# A helical minibinder against a PTS subunit IIA

The surface this binder covers is a helical face with mixed hydrophobic and polar side chains, flanked by loops and a few strand residues. It belongs to the PTS sugar transporter subunit IIA from Agrococcus.

Target sequence: MTEAREGMTEESLVALNRDLPNKDAVLELLAQMFTDAGRAADSERILVGLRAREEEVSTAMGFGFAIPHTKSAAASRASVAYLELNQAIRWSDEQVGQVLSIIVPEDGADAHLNILAKLARKLIDEDFRDRLSSAETSAEVVELLDT

Starting binder, 79 residues: MKLSEKEKKELEKEIKEFAASAAMAIKEGSFEYALKEAKEKSPEVEEILKKFIKEHKPIHKNPQKSALKLIEILMKKFQ

The binder's first helix lies along the target's L116, A120, R121 and I124, its second meets L113, N114 and A117, and the start of its fourth touches the loop around M61. Every structure and binding outcome here comes from computation, with nothing measured experimentally. Each variant is built on and compared with the incumbent, the best design so far, and substitutions always refer to the binder.

## A20L/E28A

A20L/E28A gives a large predicted loss. In the first helix, A20 nestles against the target's A120 and I124, while E28 forms a salt bridge with R53 and a hydrogen bond to H69. The variant has no reliable pose. Leucine may crowd a close fit, and alanine cannot make glutamate's polar bonds, but their effects cannot be separated.

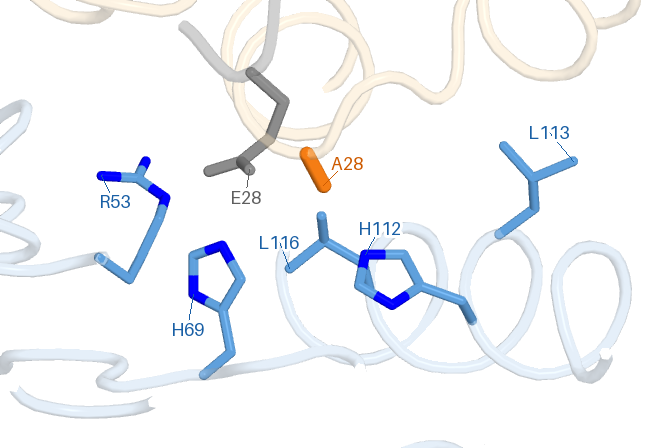
E28A near target R53, H69, L113 and L116, with the old side chain gray, the new one orange and target residues blue. These views use one predicted model apiece and draw its polar contacts as dashes; the text counts only contacts that most of the models share.

## A20G

A20G scores far below the incumbent, and the binder cannot be placed with confidence. Glycine removes the methyl group that meets target A120 and I124, and it also favors helices less than alanine does. Either could explain the loss.

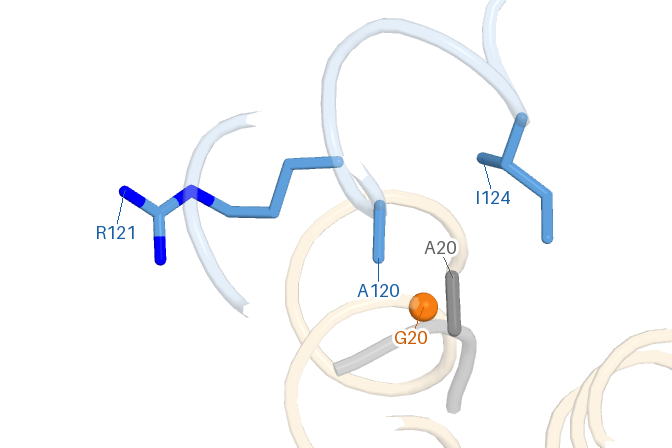
A20G beside target A120, R121 and I124.

## E28F/E37D

With E28F/E37D, the modelled interaction gets weaker. F28 lies against target R53, V57, T59, H69 and L116, but cannot keep the salt bridge or hydrogen bond. In the second helix, the shorter D37 loses the salt bridge to target R121, and binder S21 also lets go of that arginine. The lost polar pairings probably matter, though neither substitution is tested alone.

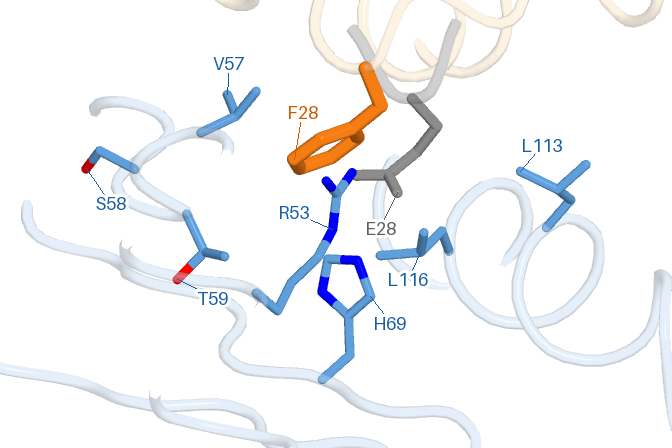
E28F among target R53, V57, T59, H69 and L116.

## Y33F

Y33F brings a predicted gain and becomes the incumbent. The ring, on the second helix, still covers target L113, N114 and A117, while the hydrogen bond to N114 disappears with the hydroxyl. That bond seems dispensable here, although the contacts do not explain the improvement.

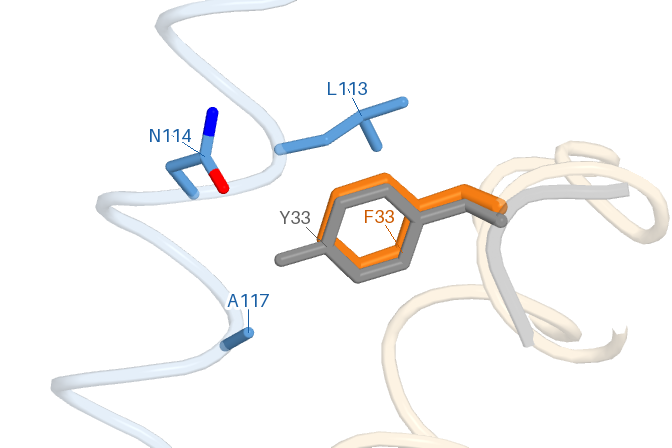
Y33F against target L113, N114 and A117.

## K27I/Q64A

The pair K27I/Q64A scores far below the incumbent. From the first helix, K27 hydrogen-bonds to the target backbone at S58 and A60, whereas I27 only grazes R53. In the fourth helix, A64 stays against target F63 and adds a backbone hydrogen bond with M61. A short, branched residue may serve poorly at 27, but either substitution could be responsible.

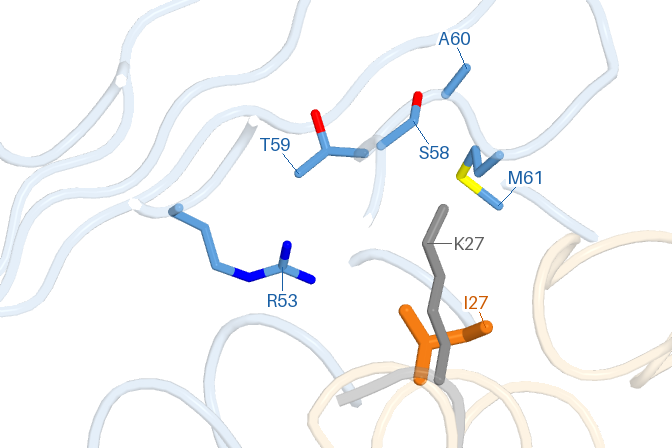
K27I near target R53, S58, A60 and M61.

## S30V

S30V makes the modelled interaction much weaker, leaving no dependable pose. S30 sits in the loop after the first helix and touches target L113. Valine might seem a natural partner for leucine, but its branched side chain may fit this loop less easily than serine.

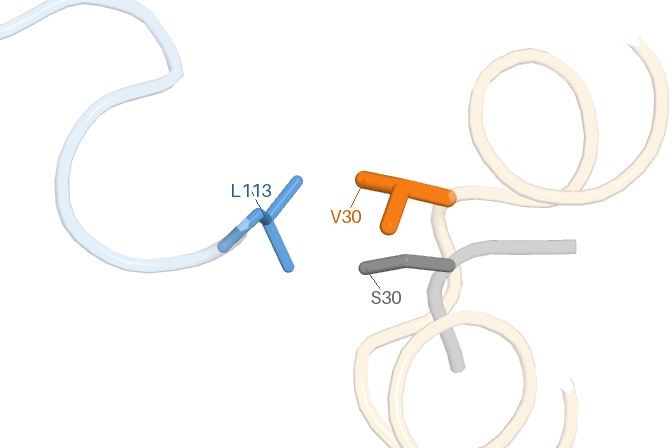
S30V next to target L113.

## L68E

L68E scores above the incumbent and is carried forward with F33. Neither leucine nor glutamate at this fourth-helix position makes a steady contact with the target. The gain may be indirect, perhaps through the binder's surface charge or helix placement.

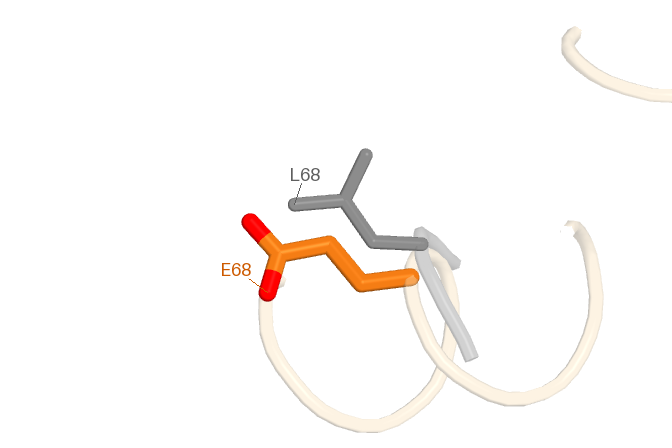
L68E, with no target residue close enough to be drawn.

## E17Q

E17Q leaves the score about level, so the incumbent stays. Glutamine rests against target R121 from the first helix, just as glutamate does. The negative charge apparently contributes little, even next to an arginine.

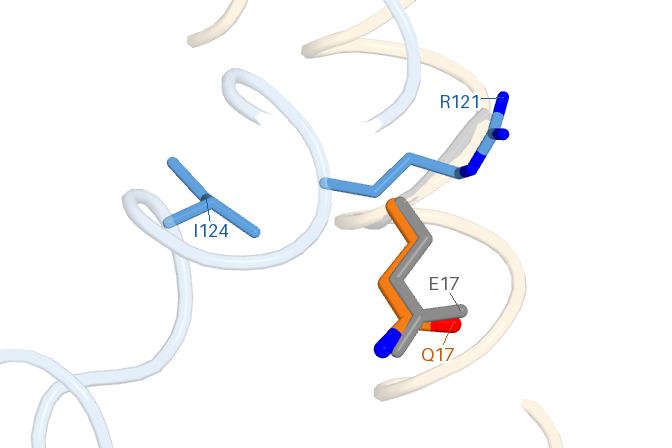
E17Q beside target R121 and I124.

## K16Y

For K16Y, the prediction is a large loss. K16, in the first helix, leans on target I124, presumably through the nonpolar stretch of its side chain. Tyrosine yields no trustworthy pose, possibly because a rigid ring cannot adapt as a flexible lysine does.

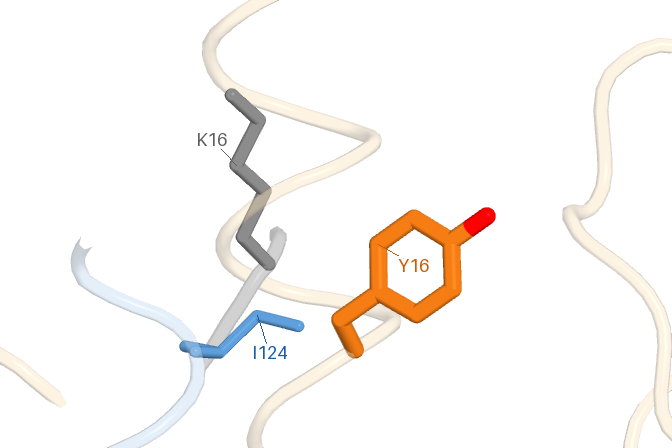
K16Y near target I124, with the variant overlaid on the incumbent's pose.

## E17R/Q64L

E17R/Q64L produces no clear predicted change and is not kept. R17 still contacts target R121, now with like charges close together. Where Q64 only brushes the target loop, L64 meets M61, F63, L123 and I124 and makes a backbone hydrogen bond with M61.

Elsewhere, binder N62 gains a hydrogen bond to target E94, while binder K16 leaves I124 and K27 loses its bonds to the target backbone. Gains and losses may be cancelling.

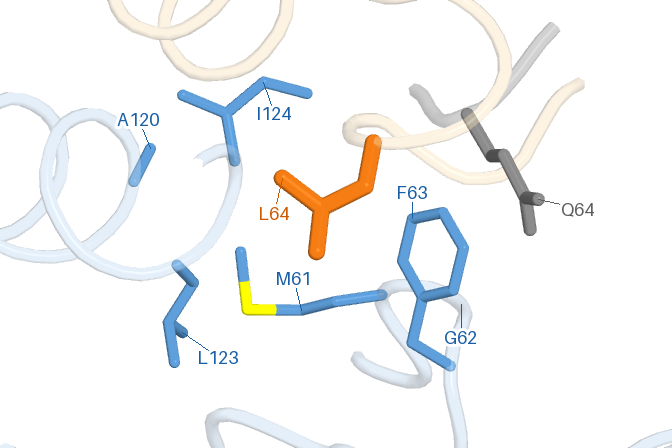
Q64L among target M61, F63, L123 and I124.

## F33S

The modelled interaction gets much weaker with F33S, and the binder's placement becomes uncertain. Serine is too small to cover target L113, N114 and A117 as the ring does. Since both phenylalanine and tyrosine support a pose, aromatic bulk is probably what this patch needs.

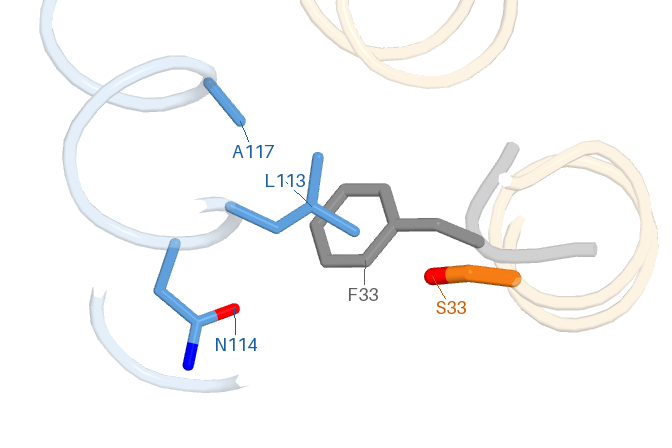
F33S facing target L113, N114 and A117.

## S30N

S30N scores below the incumbent. Asparagine keeps the contact with target L113, and binder Q64 settles against target G62 and F63, so the contacts offer no obvious cause. Taken with valine, the result suggests that the loop prefers a smaller residue.

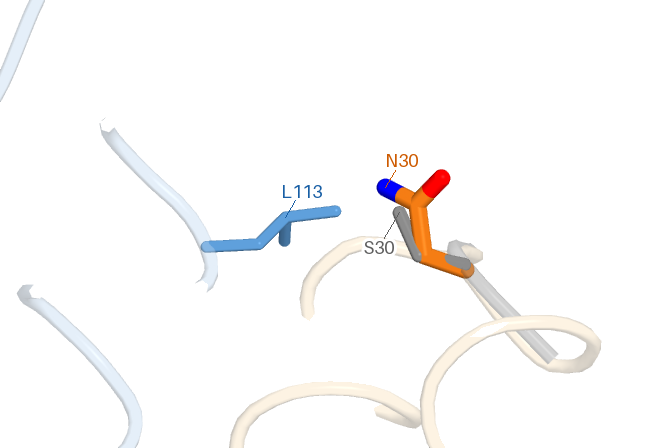
S30N next to target L113.

## E17T

A large predicted loss follows E17T. Threonine still touches target R121, but the neighboring binder K16 loses I124. That contact also vanishes in E17R/Q64L without a net cost, so it is unlikely to be the whole explanation. Threonine's short, branched side chain may suit the helix poorly.

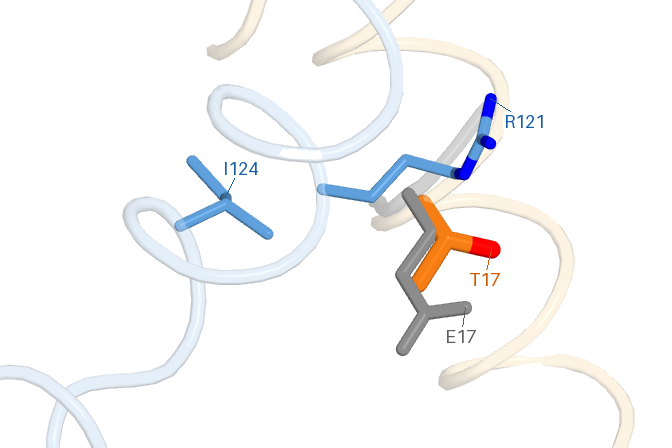
E17T beside target R121 and I124.

## E17D

E17D scores far below the incumbent. Aspartate keeps the charge and the contact with target R121, yet binder K16, S21 and F33 lose their packing against I124, R121 and A117, respectively. New contacts with the target loop do not make up for it. Across the variants at 17, length and helix preference appear to matter more than charge.

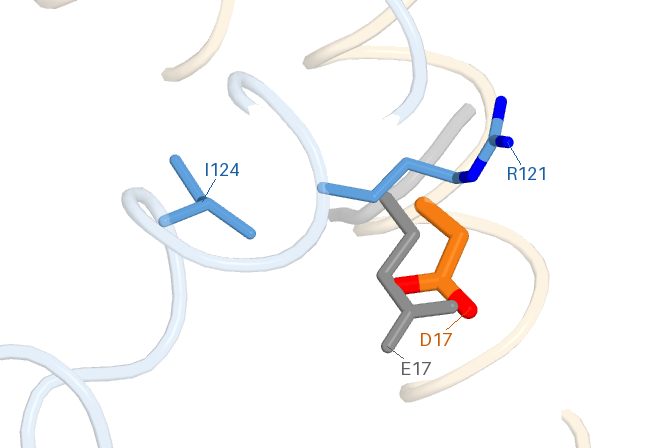
E17D near target R121 and I124.

## M24Y

With M24Y, the modelled interaction becomes much weaker and no convincing pose emerges. M24 reaches from the first helix to target M61 and L116, linking the loop and helical parts of the site. Flexible methionine can mold itself to that hydrophobic space, while tyrosine is probably too broad and rigid.

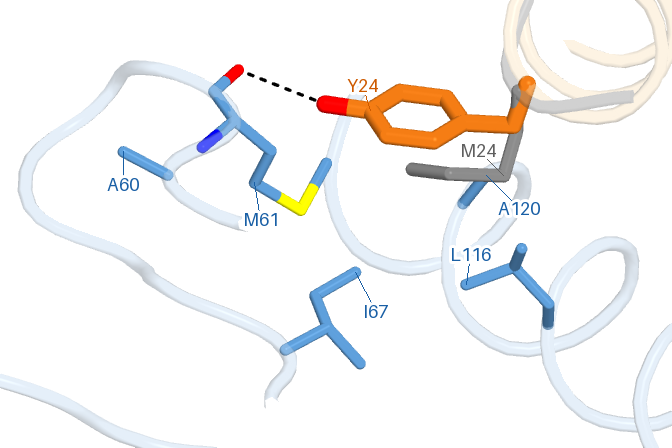
M24Y among target M61, I67, L116 and A120.

## F33Y/S66T

F33Y/S66T yields a predicted gain and becomes the incumbent, retaining E68. Y33 keeps the ring contacts and restores the hydrogen bond to target N114. Position 66, in the fourth helix, has no steady target contact as serine or threonine.

Nearby, binder N62 now touches target M61 and hydrogen-bonds to E94, and binder Q64 makes a backbone hydrogen bond with M61. Binder K27 gives up its bonds to the target backbone, and binder K61 leaves V57. Removing the tyrosine hydroxyl helped earlier, so T66 or the combination may be responsible, but no variant isolates T66.

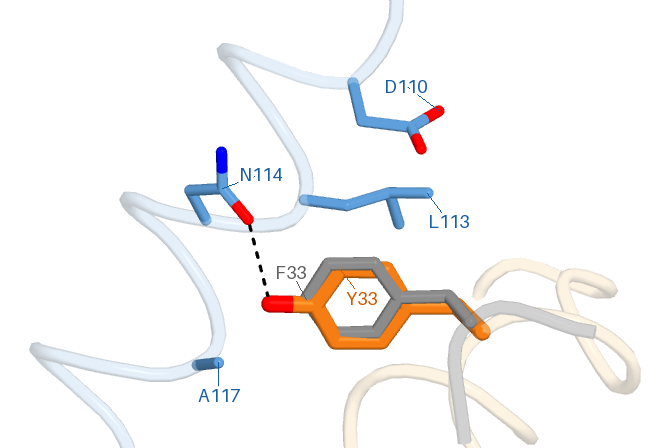
F33Y against target D110, L113, N114 and A117.

## K27M

K27M results in a predicted loss. In this incumbent, K27 rests against target V57, while methionine only skims R53, S58, I67 and H69. Binder N62 also loses contact with target M61. As with isoleucine, a nonpolar replacement finds no firm partner, which suggests that lysine better suits this edge of the site.

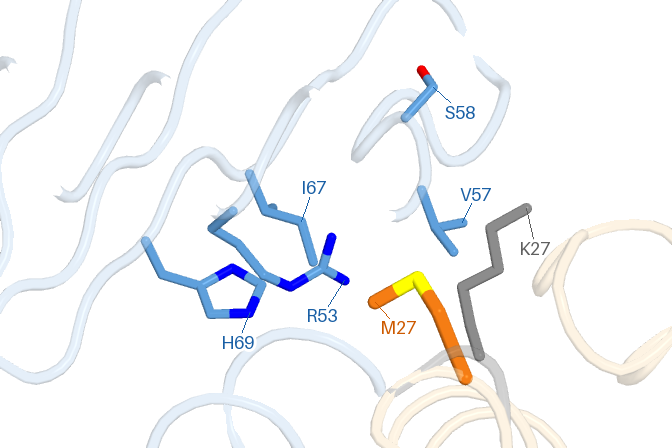
K27M near target R53, V57, S58, I67 and H69.

## S30W

S30W scores far below the incumbent. Tryptophan extends the contact from target L113 to H112 and L116, but binder E28 loses its packing against H69 and L113, and K16 leaves I124. The large ring may be displacing its neighbors, consistent with serine outscoring every larger residue tried here.

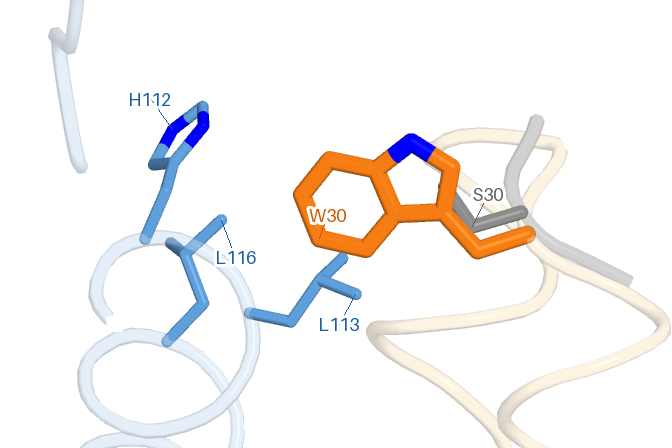
W30, introduced by S30W, against target H112, L113 and L116.

## The final design and what the target wants

The best design comes from the F33Y/S66T variant. It scores far above the start and has a confident predicted interface. Because position 33 returns to tyrosine, its net changes are S66T/L68E, neither in steady contact with the target.

Final binder: MKLSEKEKKELEKEIKEFAASAAMAIKEGSFEYALKEAKEKSPEVEEILKKFIKEHKPIHKNPQKTAEKLIEILMKKFQ

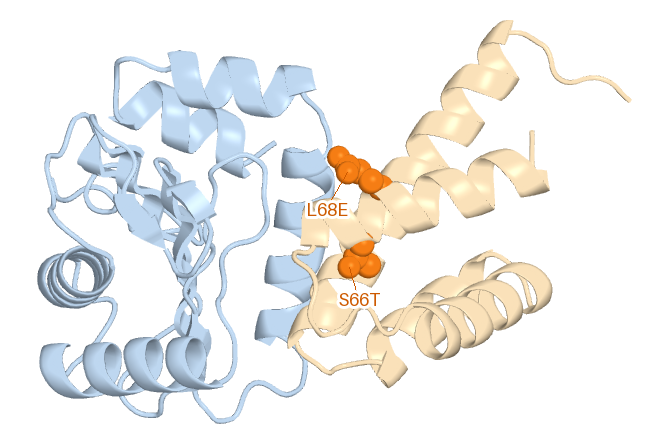
The final complex, with the target pale blue, the binder pale orange and the side chains that differ from the start as orange spheres.

The predictions favor a closely fitted hydrophobic center: alanine at binder position 20 against target A120 and I124, methionine at 24 against M61 and L116, and an aromatic ring at 33 over L113, N114 and A117. Around it, they favor a flexible lysine at 16 against I124, a long side chain such as glutamate or glutamine at 17 against R121, lysine at 27 by the target loop, and a small serine at 30 beside L113.

The modelled polar anchors are binder E28 with target R53 and H69, binder S21 and E37 with R121, and binder N62 and Q64 with E94 and the loop backbone. These look worth preserving, although none is tested by a single substitution. Outside the contact surface, the predictions favor glutamate at 68 and, less certainly, threonine at 66.

The changes to avoid, by the same predictions, are bulky rings at 16, 24 or 30, glycine at 20, threonine or aspartate at 17, nonpolar replacements at 27, and loss of the ring at 33. A side chain that touches more of this target does not necessarily improve predicted binding.